Mutating a nanobody against a bacterial DUF1840 domain-containing protein

Target, the DUF1840 protein: MLFKFKSKATGDLIMLEPNGRRVLQLIGKEPGPSGIIQPAQMTQAVAALEKAIAEEEAAQKAAEDEARAKGEQPRTKPEVVSLRQRAVPFIEMLRRAQAAGQDVVWGV

Starting nanobody (VHH): EVQLLESGGGEVQPGGSLRLSCAASGFTISGYQMSWYRQAPGKQREWVSEIQRRGSTSYAESVKGRFTISRDNAKNTLYLQMSSLRAEDTAVYYCAKLDTGSGWNPEFHWGQGTLVTVKP

Predicted complex (target, then binder):
């Protein structure tokens, strides 16, 4: 199942359901079949996504530091897509929509 | 016909409290995202708070910790509990229903508003 995000300010953004659900939850939206993100909410939404990205990156660094302290190899899987990689297109969509005073809407 | 009737506005001193109500008819309030907005004289209408279908809430930064949105599904009524009121909270407060509609063109249905005046 796919989430589709639309704004008059940008092209459409399509995500697989787990990724769409995750970004909506991080910004405090219920990941229902449809909804809206308003320009007044976008500063808080971007801040929440940036915080979540920073927390994931800090957790990854802590795990790498712990592994090095034990003489082990880091537990990074080469095919795992980071939250930063998944969320950056969505953050850009929010920033463009906010600058244009336009909503972002979604549907499944 | 969708109707939203706000009440509970009035004059209050700084630091005081008010509870706004929005009686809804023509639809079931729990089926929709509901919001409060406000408009101060000479300013644009600004978002204050929302409550989503499953009860998740969010607030504008300027009112976090002071305002609480809630609903009573049995009475089909939305509430805004306001506390620690400040002069900058003076505005007409509007209840809004979000209709996401077909064609990806969301629309808000607005009430008539209720005036809150916080005396300087």
């Amino acid at each position: 199942m796919l989430f589709k995000f639309k704004s008059k300010a940008t092209g459409d953004l399509i995500m697989l359901e787990p990724n769409g659900r995750r970004v909506l939850q991080l910004i405090g939206k219920e990941p229902g079949p449809s909804g809206i993100i308003q320009p007044a909410q976008m500063t808080q939404a971007v801040a929440a996504l940036e915080k979540a990205i920073a927390e994931e990156e800090a957790a990854q660094k802590a795990a790498e530091d712990e592994a090095r302290a034990k003489g082990e190899q880091p537990r990074t899987k080469p095919e795992v897509v980071s939250l930063r990689q998944r969320a950056v297109p969505f953050i850009e969509m929010l920033r463009r929509a906010q600058a244009a005073g336009q909503d972002v809407v979604w549907g499944v | 016909e969708v109707q939203l009737l706000e009440s509970g506005g009035g004059e209050v001193q700084p630091g005081g409290s008010l509870r706004l109500s929005c009686a809804a008819s023509g639809f079931t309030i729990s089926g929709y995202q509901m919001s409060w907005y406000r408009q101060a004289p000479g300013k644009q209408r600004e978002w204050v708070s929302e409550i989503q279908r499953r009860g998740s809430t969010s607030y504008a930064e300027s009112v976090k910790g002071r305002f609480t949105i809630s609903r009573d599904n049995a009475k089909n009524t939305l509430y805004l509990q306001m506390s620690s009121l400040r002069a900058e909270d003076t505005a007409v407060y509007y209840c809004a229903k979000l209709d996401t509609g077909s064609g990806w063109n969301p629309e808000f249905h607005w009430g008539q508003g209720t005036l809150v005046t916080v005396k300087p």

The site takes in the target's Gly28 to Ser34 loop, strand residues Gly35 and Ile36, Gln38, a helix bearing Gln41, and stretches near both chain ends, around Lys6 and Val105. The nanobody meets it with CDR2, CDR3 and framework residues Tyr37 and Trp47. Numbering is sequential along each chain, with no antibody scheme, and every mutation is in the binder. All structures and rankings here come from computation, not from measurement.

1. Problem: In CDR2, Ser56 hydrogen-bonds to target Glu30 through both backbone and side chain, and Tyr59 grazes target Gln44. In CDR3, Phe108 brushes target Gln38. What do S56E, Y59I and F108V do together? Solution: Predicted affinity is far lower, and no reliable pose emerges. Glu56 would put a negative charge beside target Glu30, so repulsion is plausible, though the other mutations may contribute.

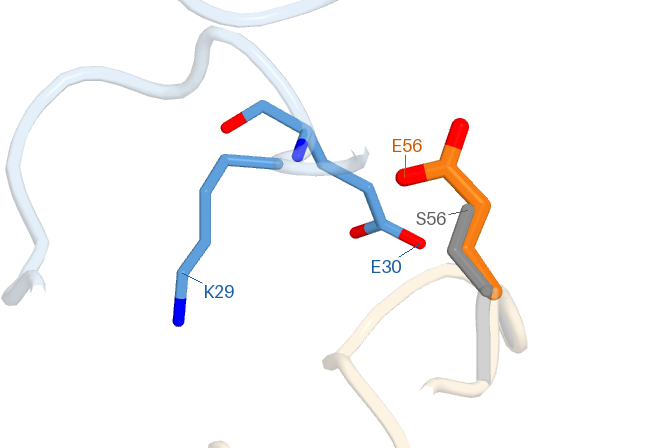
S56E overlaid on the earlier pose near target Lys29 and Glu30, with the old side chain gray, the new one orange and target residues blue. Here and below, any dashes link polar atoms that lie close in one sampled model; the text follows the consensus of the predictions, so the two can differ.

2. Problem: Gln33 in CDR1 makes only glancing contact with target Lys29 and Ile36. How does Q33Y fare? Solution: It ranks far worse than the start, and the binder cannot be placed with confidence. There may be too little room here for an aromatic ring.

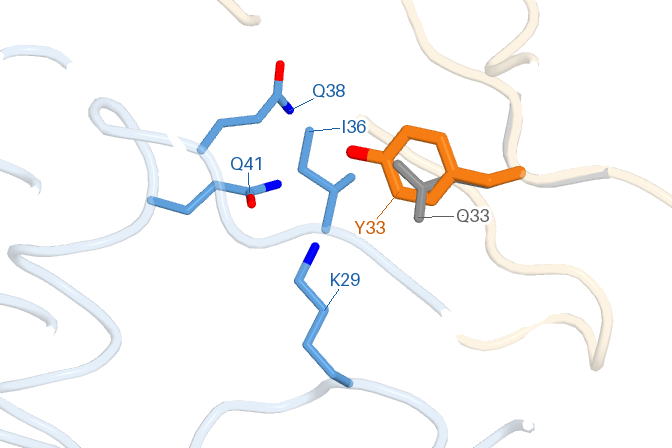
Q33Y overlaid on the earlier pose, with target Lys29, Ile36, Gln38 and Gln41.

3. Problem: Trp104 in CDR3 lies against target Lys4, Lys6, Trp106 and Gly107. What follows from W104H? Solution: The mutation is predicted to diminish binding. His104 merely grazes target Val108, which suggests that the smaller ring cannot cover the surface that tryptophan did.

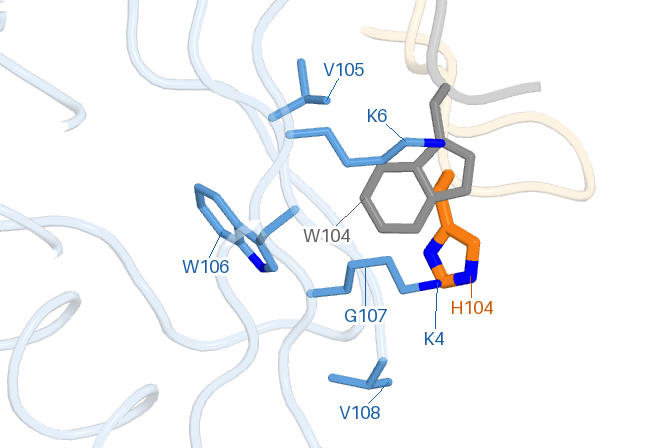
W104H with target Lys4, Lys6 and Val105 to Val108.

4. Problem: Arg54 and Ser56 in CDR2 both hydrogen-bond to target Glu30, while Trp104 rests on the target's terminal stretches. How does a variant with R54Y, S56Y and W104Q compare? Solution: It is a much poorer predicted binder, with no dependable pose. The tyrosines may crowd target Glu30 while glutamine gives up aromatic packing, but these effects cannot be separated.

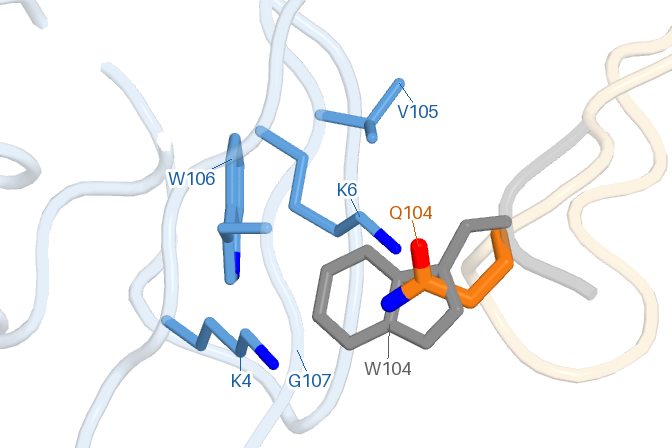
W104Q overlaid on the earlier pose, with target Lys4, Lys6 and Trp106.

5. Problem: Glu50 in CDR2 forms a salt bridge with target Lys29 and a hydrogen bond with target Gln41. What is the effect of E50Q? Solution: It is expected to hurt badly, and the pose becomes uncertain. Glutamine is about the same size but neutral, so loss of the salt bridge is the likely cause.

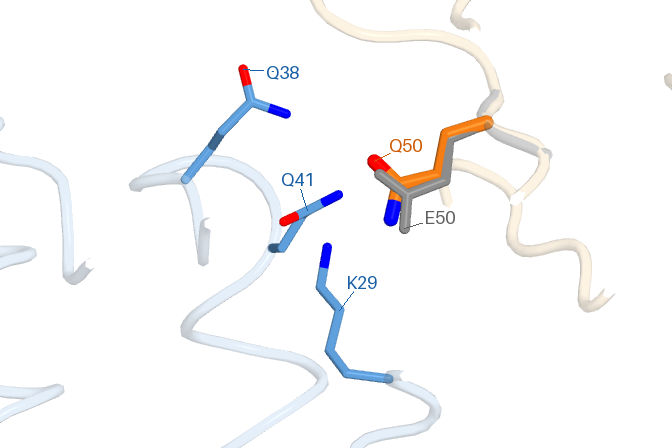
E50Q overlaid on the earlier pose, with target Lys29, Gln38 and Gln41.

6. Problem: Gln33 skims target Lys29 and Ile36, the backbone of Gly55 in CDR2 hydrogen-bonds to target Glu30, and Trp104 covers the patch around target Lys6. Where do Q33Y, G55H and W104Q leave the design? Solution: It ranks far worse and lacks a credible pose. Q33Y alone has a similar effect, so little can be concluded about the other two mutations.

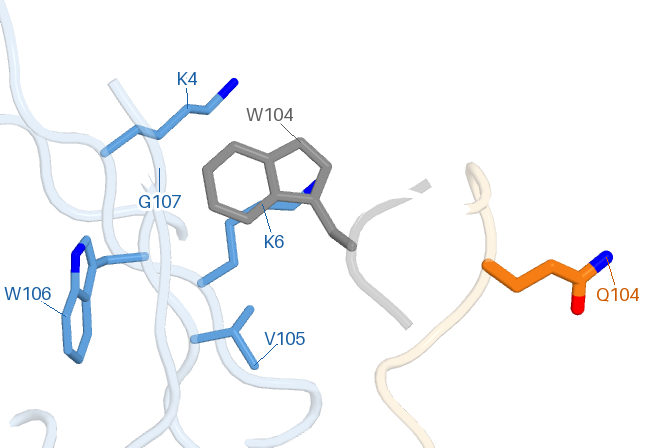
W104Q overlaid on the earlier pose, with target Lys4, Lys6 and Val105 to Gly107.

7. Problem: E50H puts an imidazole ring in place of the carboxylate that meets target Lys29 and Gln41. What happens? Solution: Predicted affinity is much lower, and no trustworthy contacts can be read. Histidine, like glutamine, offers the lysine no negative charge, which probably explains their similar results.

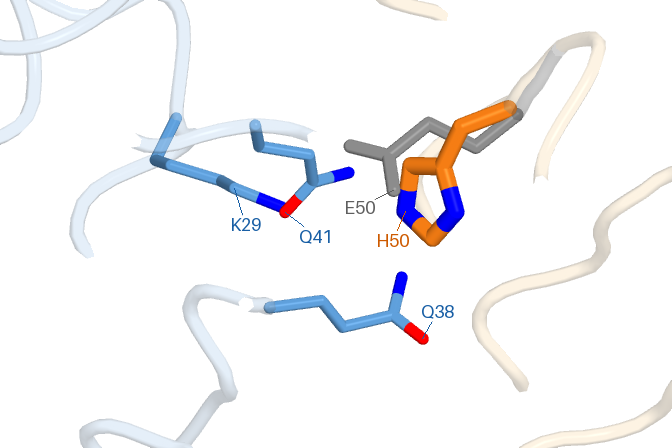
E50H overlaid on the earlier pose, with target Lys29, Gln38 and Gln41.

8. Problem: Gln52 in CDR2 hydrogen-bonds to the backbone of target Gly28 and Glu30 and leans on target Lys29 and Glu30. How does Q52Y rank? Solution: Far worse, without a settled pose, so the start remains the best design so far. A bulky, rigid ring probably cannot reproduce the amide's bonds to the target backbone.

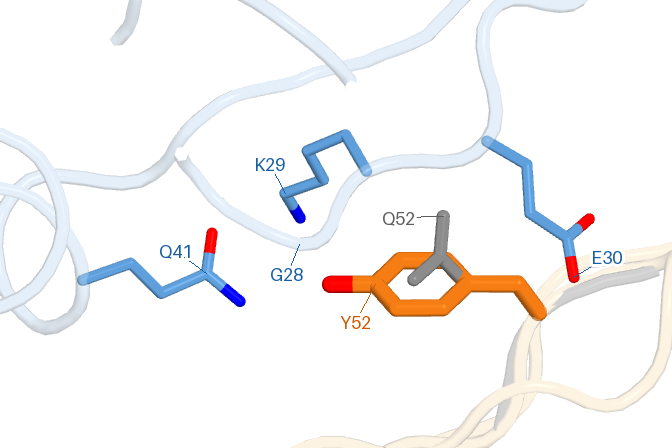
Q52Y overlaid on the earlier pose, with target Gly28, Lys29 and Glu30.

9. Problem: Thr100 in CDR3 sits against target Ser34 and hydrogen-bonds to it. What does T100I do? Solution: It is predicted to boost binding and is carried forward. Ile100 gives up the hydrogen bond but contacts target Ser34, Gly35 and Val105. Isoleucine keeps threonine's branched shape, and its wider nonpolar contact seems to outweigh the lost bond.

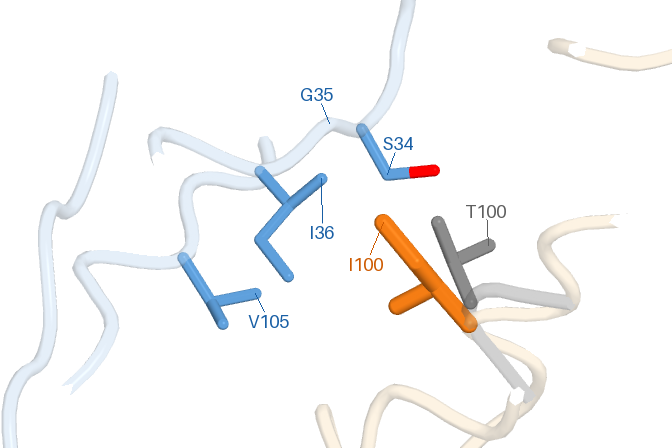
T100I with target Ser34, Gly35, Ile36 and Val105.

10. Problem: In CDR3, Ile100 now touches target Ser34, Gly35 and Val105, Trp104 lies on the terminal stretches, and Phe108 brushes target Ile36 and Gln38. What comes of I100S, W104H and F108H? Solution: The variant is a far poorer predicted binder than the best design so far, and its placement is unresolved. Each new side chain is smaller and more polar, so the combination probably removes too much nonpolar packing.

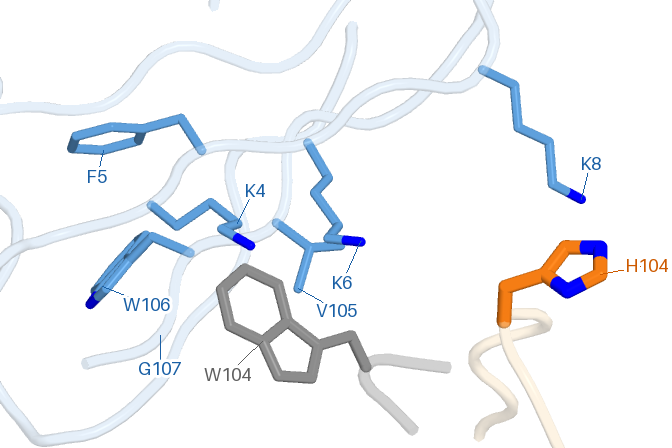
W104H overlaid on the earlier pose, with target Lys4, Lys6, Lys8 and Trp106.

11. Problem: Ser56 hydrogen-bonds to target Glu30, Gly103 in CDR3 has no lasting target contact, and Trp104 meets target Lys4, Lys6, Trp106 and Gly107. How do S56T, G103I and W104H fare together? Solution: Predicted affinity is higher, and all three join T100I in the best design so far. Thr56 retains a hydroxyl and the bonds to target Glu30, Ile103 settles against target Lys6 and Val105, and the His104 backbone hydrogen-bonds to target Lys8. Ile100 loses its contact with target Val105. W104H alone ranks worse in variant 3, so the new packing at 103 may compensate for it, but no variant isolates that contribution.

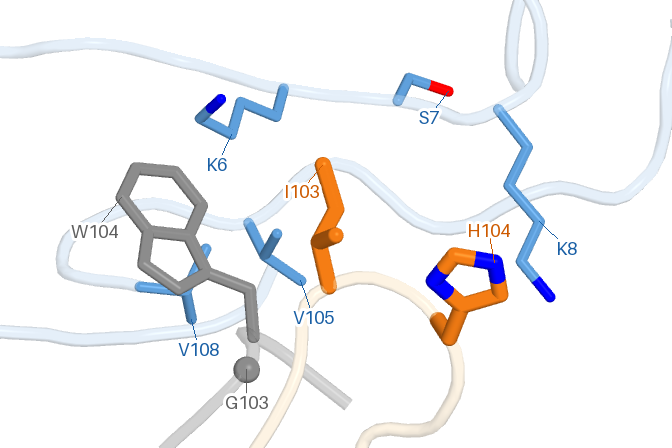
W104H and G103I, with the old binder overlaid on the new pose, near target Lys6, Lys8 and Val105.

12. Problem: Asn105 in CDR3 only just reaches target Lys8. What is expected of N105S? Solution: Predicted affinity is about unchanged, and the mutation is not kept. Ser105 has no persistent target contact, so the original touch probably adds little.

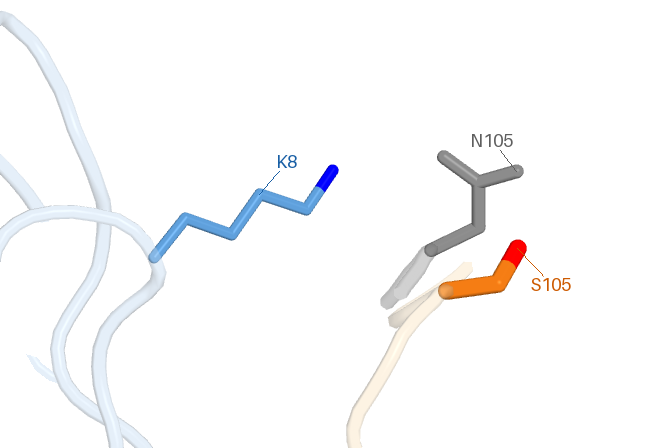
N105S with target Lys8.

13. Problem: Q52M replaces the amide that bonds to the backbone of target Gly28 and Glu30 with a flexible side chain of similar length. How does it compare? Solution: It is predicted to diminish binding sharply, leaving no convincing pose. Methionine cannot donate a side-chain hydrogen bond. Together with Q52Y, this suggests that the position needs the amide itself as well as a suitable size.

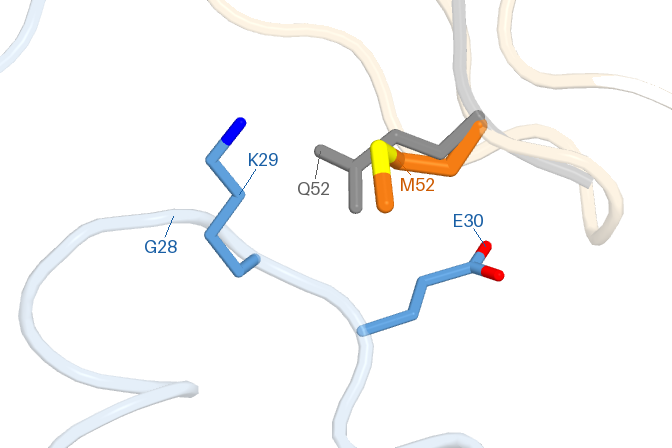
Q52M with target Gly28, Lys29 and Glu30.

14. Problem: Ile103 rests on target Lys6 and Val105. What does I103P change? Solution: The variant ranks worse. Pro103 still meets target Lys6 but trades target Val105 for Val108. Its ring reaches less far and constrains the backbone, either of which could impair the fit.

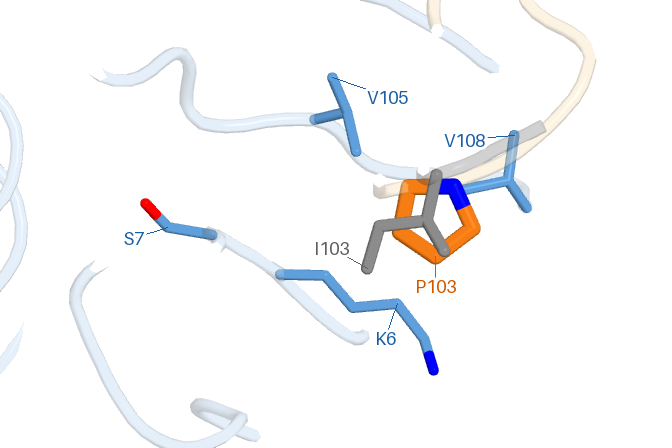
I103P with target Lys6, Ser7, Val105 and Val108.

15. Problem: Glu50 pairs with target Lys29 and Gln41, Arg53 in CDR2 contacts target Pro33 and bonds through its backbone to target Glu30, and Ile103 meets target Lys6 and Val105. What results from E50D, R53A and I103L? Solution: Predicted affinity is far lower. Asp50 keeps the salt bridge and hydrogen bond, and Ala53 keeps the backbone bond. However, the contact with target Pro33 disappears, and Leu103 only skims target Val108. Lost packing may be responsible, as may aspartate's shorter reach; none of these mutations is tested alone.

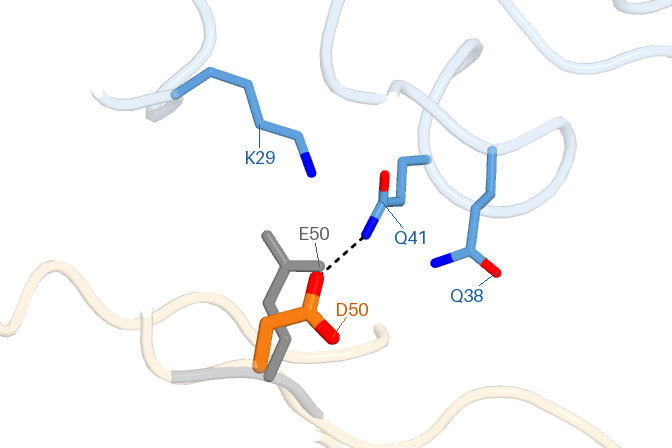
E50D with target Lys29, Gln38 and Gln41.

16. Problem: Pro106 in CDR3 lies against target Ile36 in the best design so far. How does P106G fare? Solution: It is expected to hurt. Gly106 gains a backbone hydrogen bond to target Asp103 but loses the nonpolar contact. That loss, perhaps with a floppier loop, appears to cost more than the bond returns.

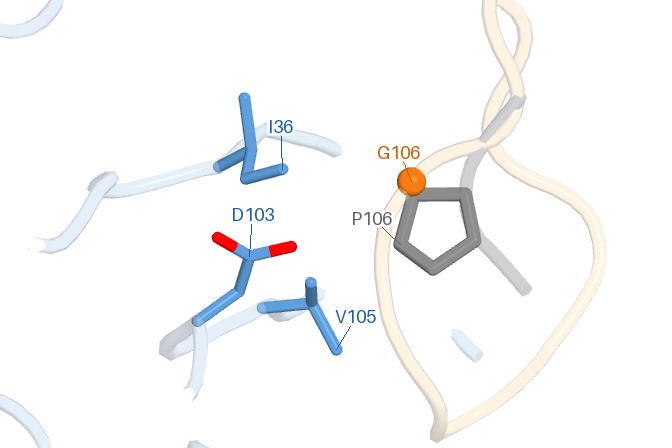
P106G with target Ile36, Asp103 and Val105.

17. Problem: In CDR3, Gly101 has no stable target contact, the His104 backbone bonds to target Lys8, and Asn105 grazes that lysine. What do G101R, H104Y and N105G do? Solution: The variant ranks about level and is not carried forward. None of the new residues contacts the target consistently. With Ile103 present, these positions seem to contribute little, although offsetting effects are possible.

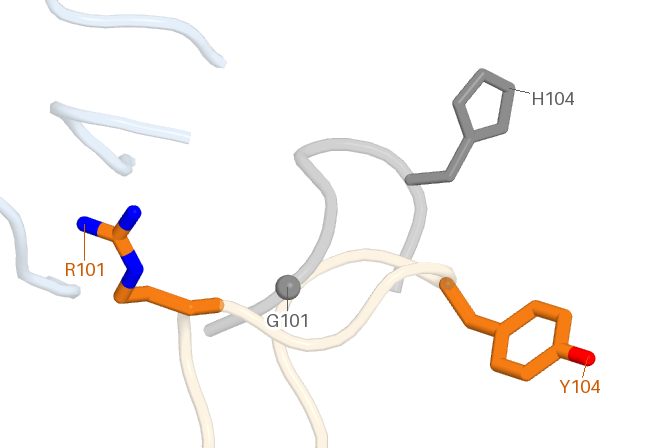
H104Y and G101R, with the old binder overlaid on the new pose and no target residue close enough to draw.

18. Problem: Gln52 bonds to the backbone of target Gly28 and Glu30, Arg53 meets target Glu30 and Pro33, and Ile100 touches target Ser34, Gly35 and Val108. How does the combination of Q52H, R53T and I100Y rank? Solution: It is a much poorer predicted binder, with no reliable pose. Losing Gln52 could suffice, judging by variants 8 and 13, though the shorter Thr53 or bulkier Tyr100 may add to the damage.

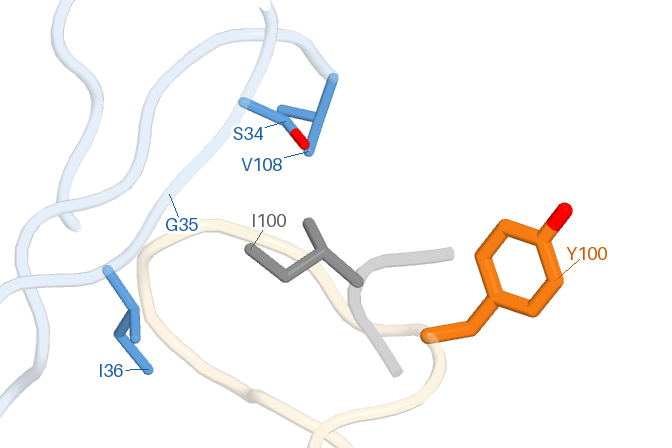
I100Y overlaid on the earlier pose, with target Ser34, Gly35, Ile36 and Val108.

The best design overall is variant 11, which carries S56T, T100I, G103I and W104H. It ranks far better than the start, and its interface is predicted with moderate confidence.

Final sequence: EVQLLESGGGEVQPGGSLRLSCAASGFTISGYQMSWYRQAPGKQREWVSEIQRRGTTSYAESVKGRFTISRDNAKNTLYLQMSSLRAEDTAVYYCAKLDIGSIHNPEFHWGQGTLVTVKP

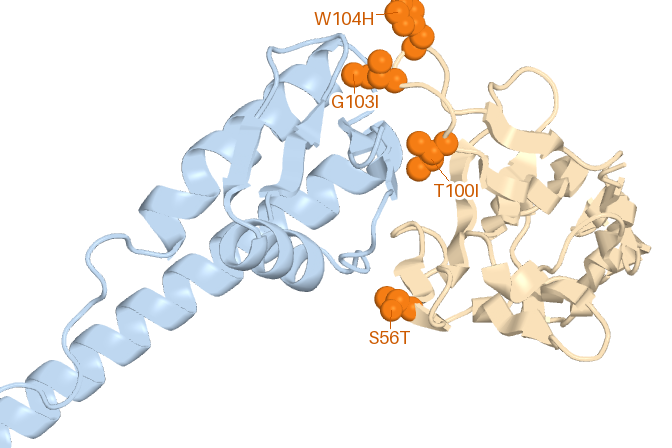
The final complex, with the target pale blue, the binder pale orange and side chains that differ from the start as orange spheres.

Against this target, the predictions favor a precise polar fit in CDR2. That means glutamate at 50 for target Lys29 and Gln41, glutamine at 52 for the target's loop backbone, and a small hydroxyl side chain at 56, which joins the backbone of binder residues 53 to 56 around target Glu30. Framework Tyr37 and Trp47 contact target Gln38 and the helix, respectively, but are untested.

In CDR3, the predictions favor nonpolar packing: isoleucine at 100 against target Ser34 and Gly35, isoleucine at 103 against target Lys6 and Val105, and proline at 106 against target Ile36. Binder positions 101, 104 and 105 look tolerant once Ile103 is present. The predictions disfavor removing the charge at 50, replacing the amide at 52, and placing tyrosine at 33, proline at 103 or glycine at 106, as well as shrinking Trp104 without new packing nearby. Acidic or bulky residues at 56 also look unfavorable, though that evidence comes only from combined mutations.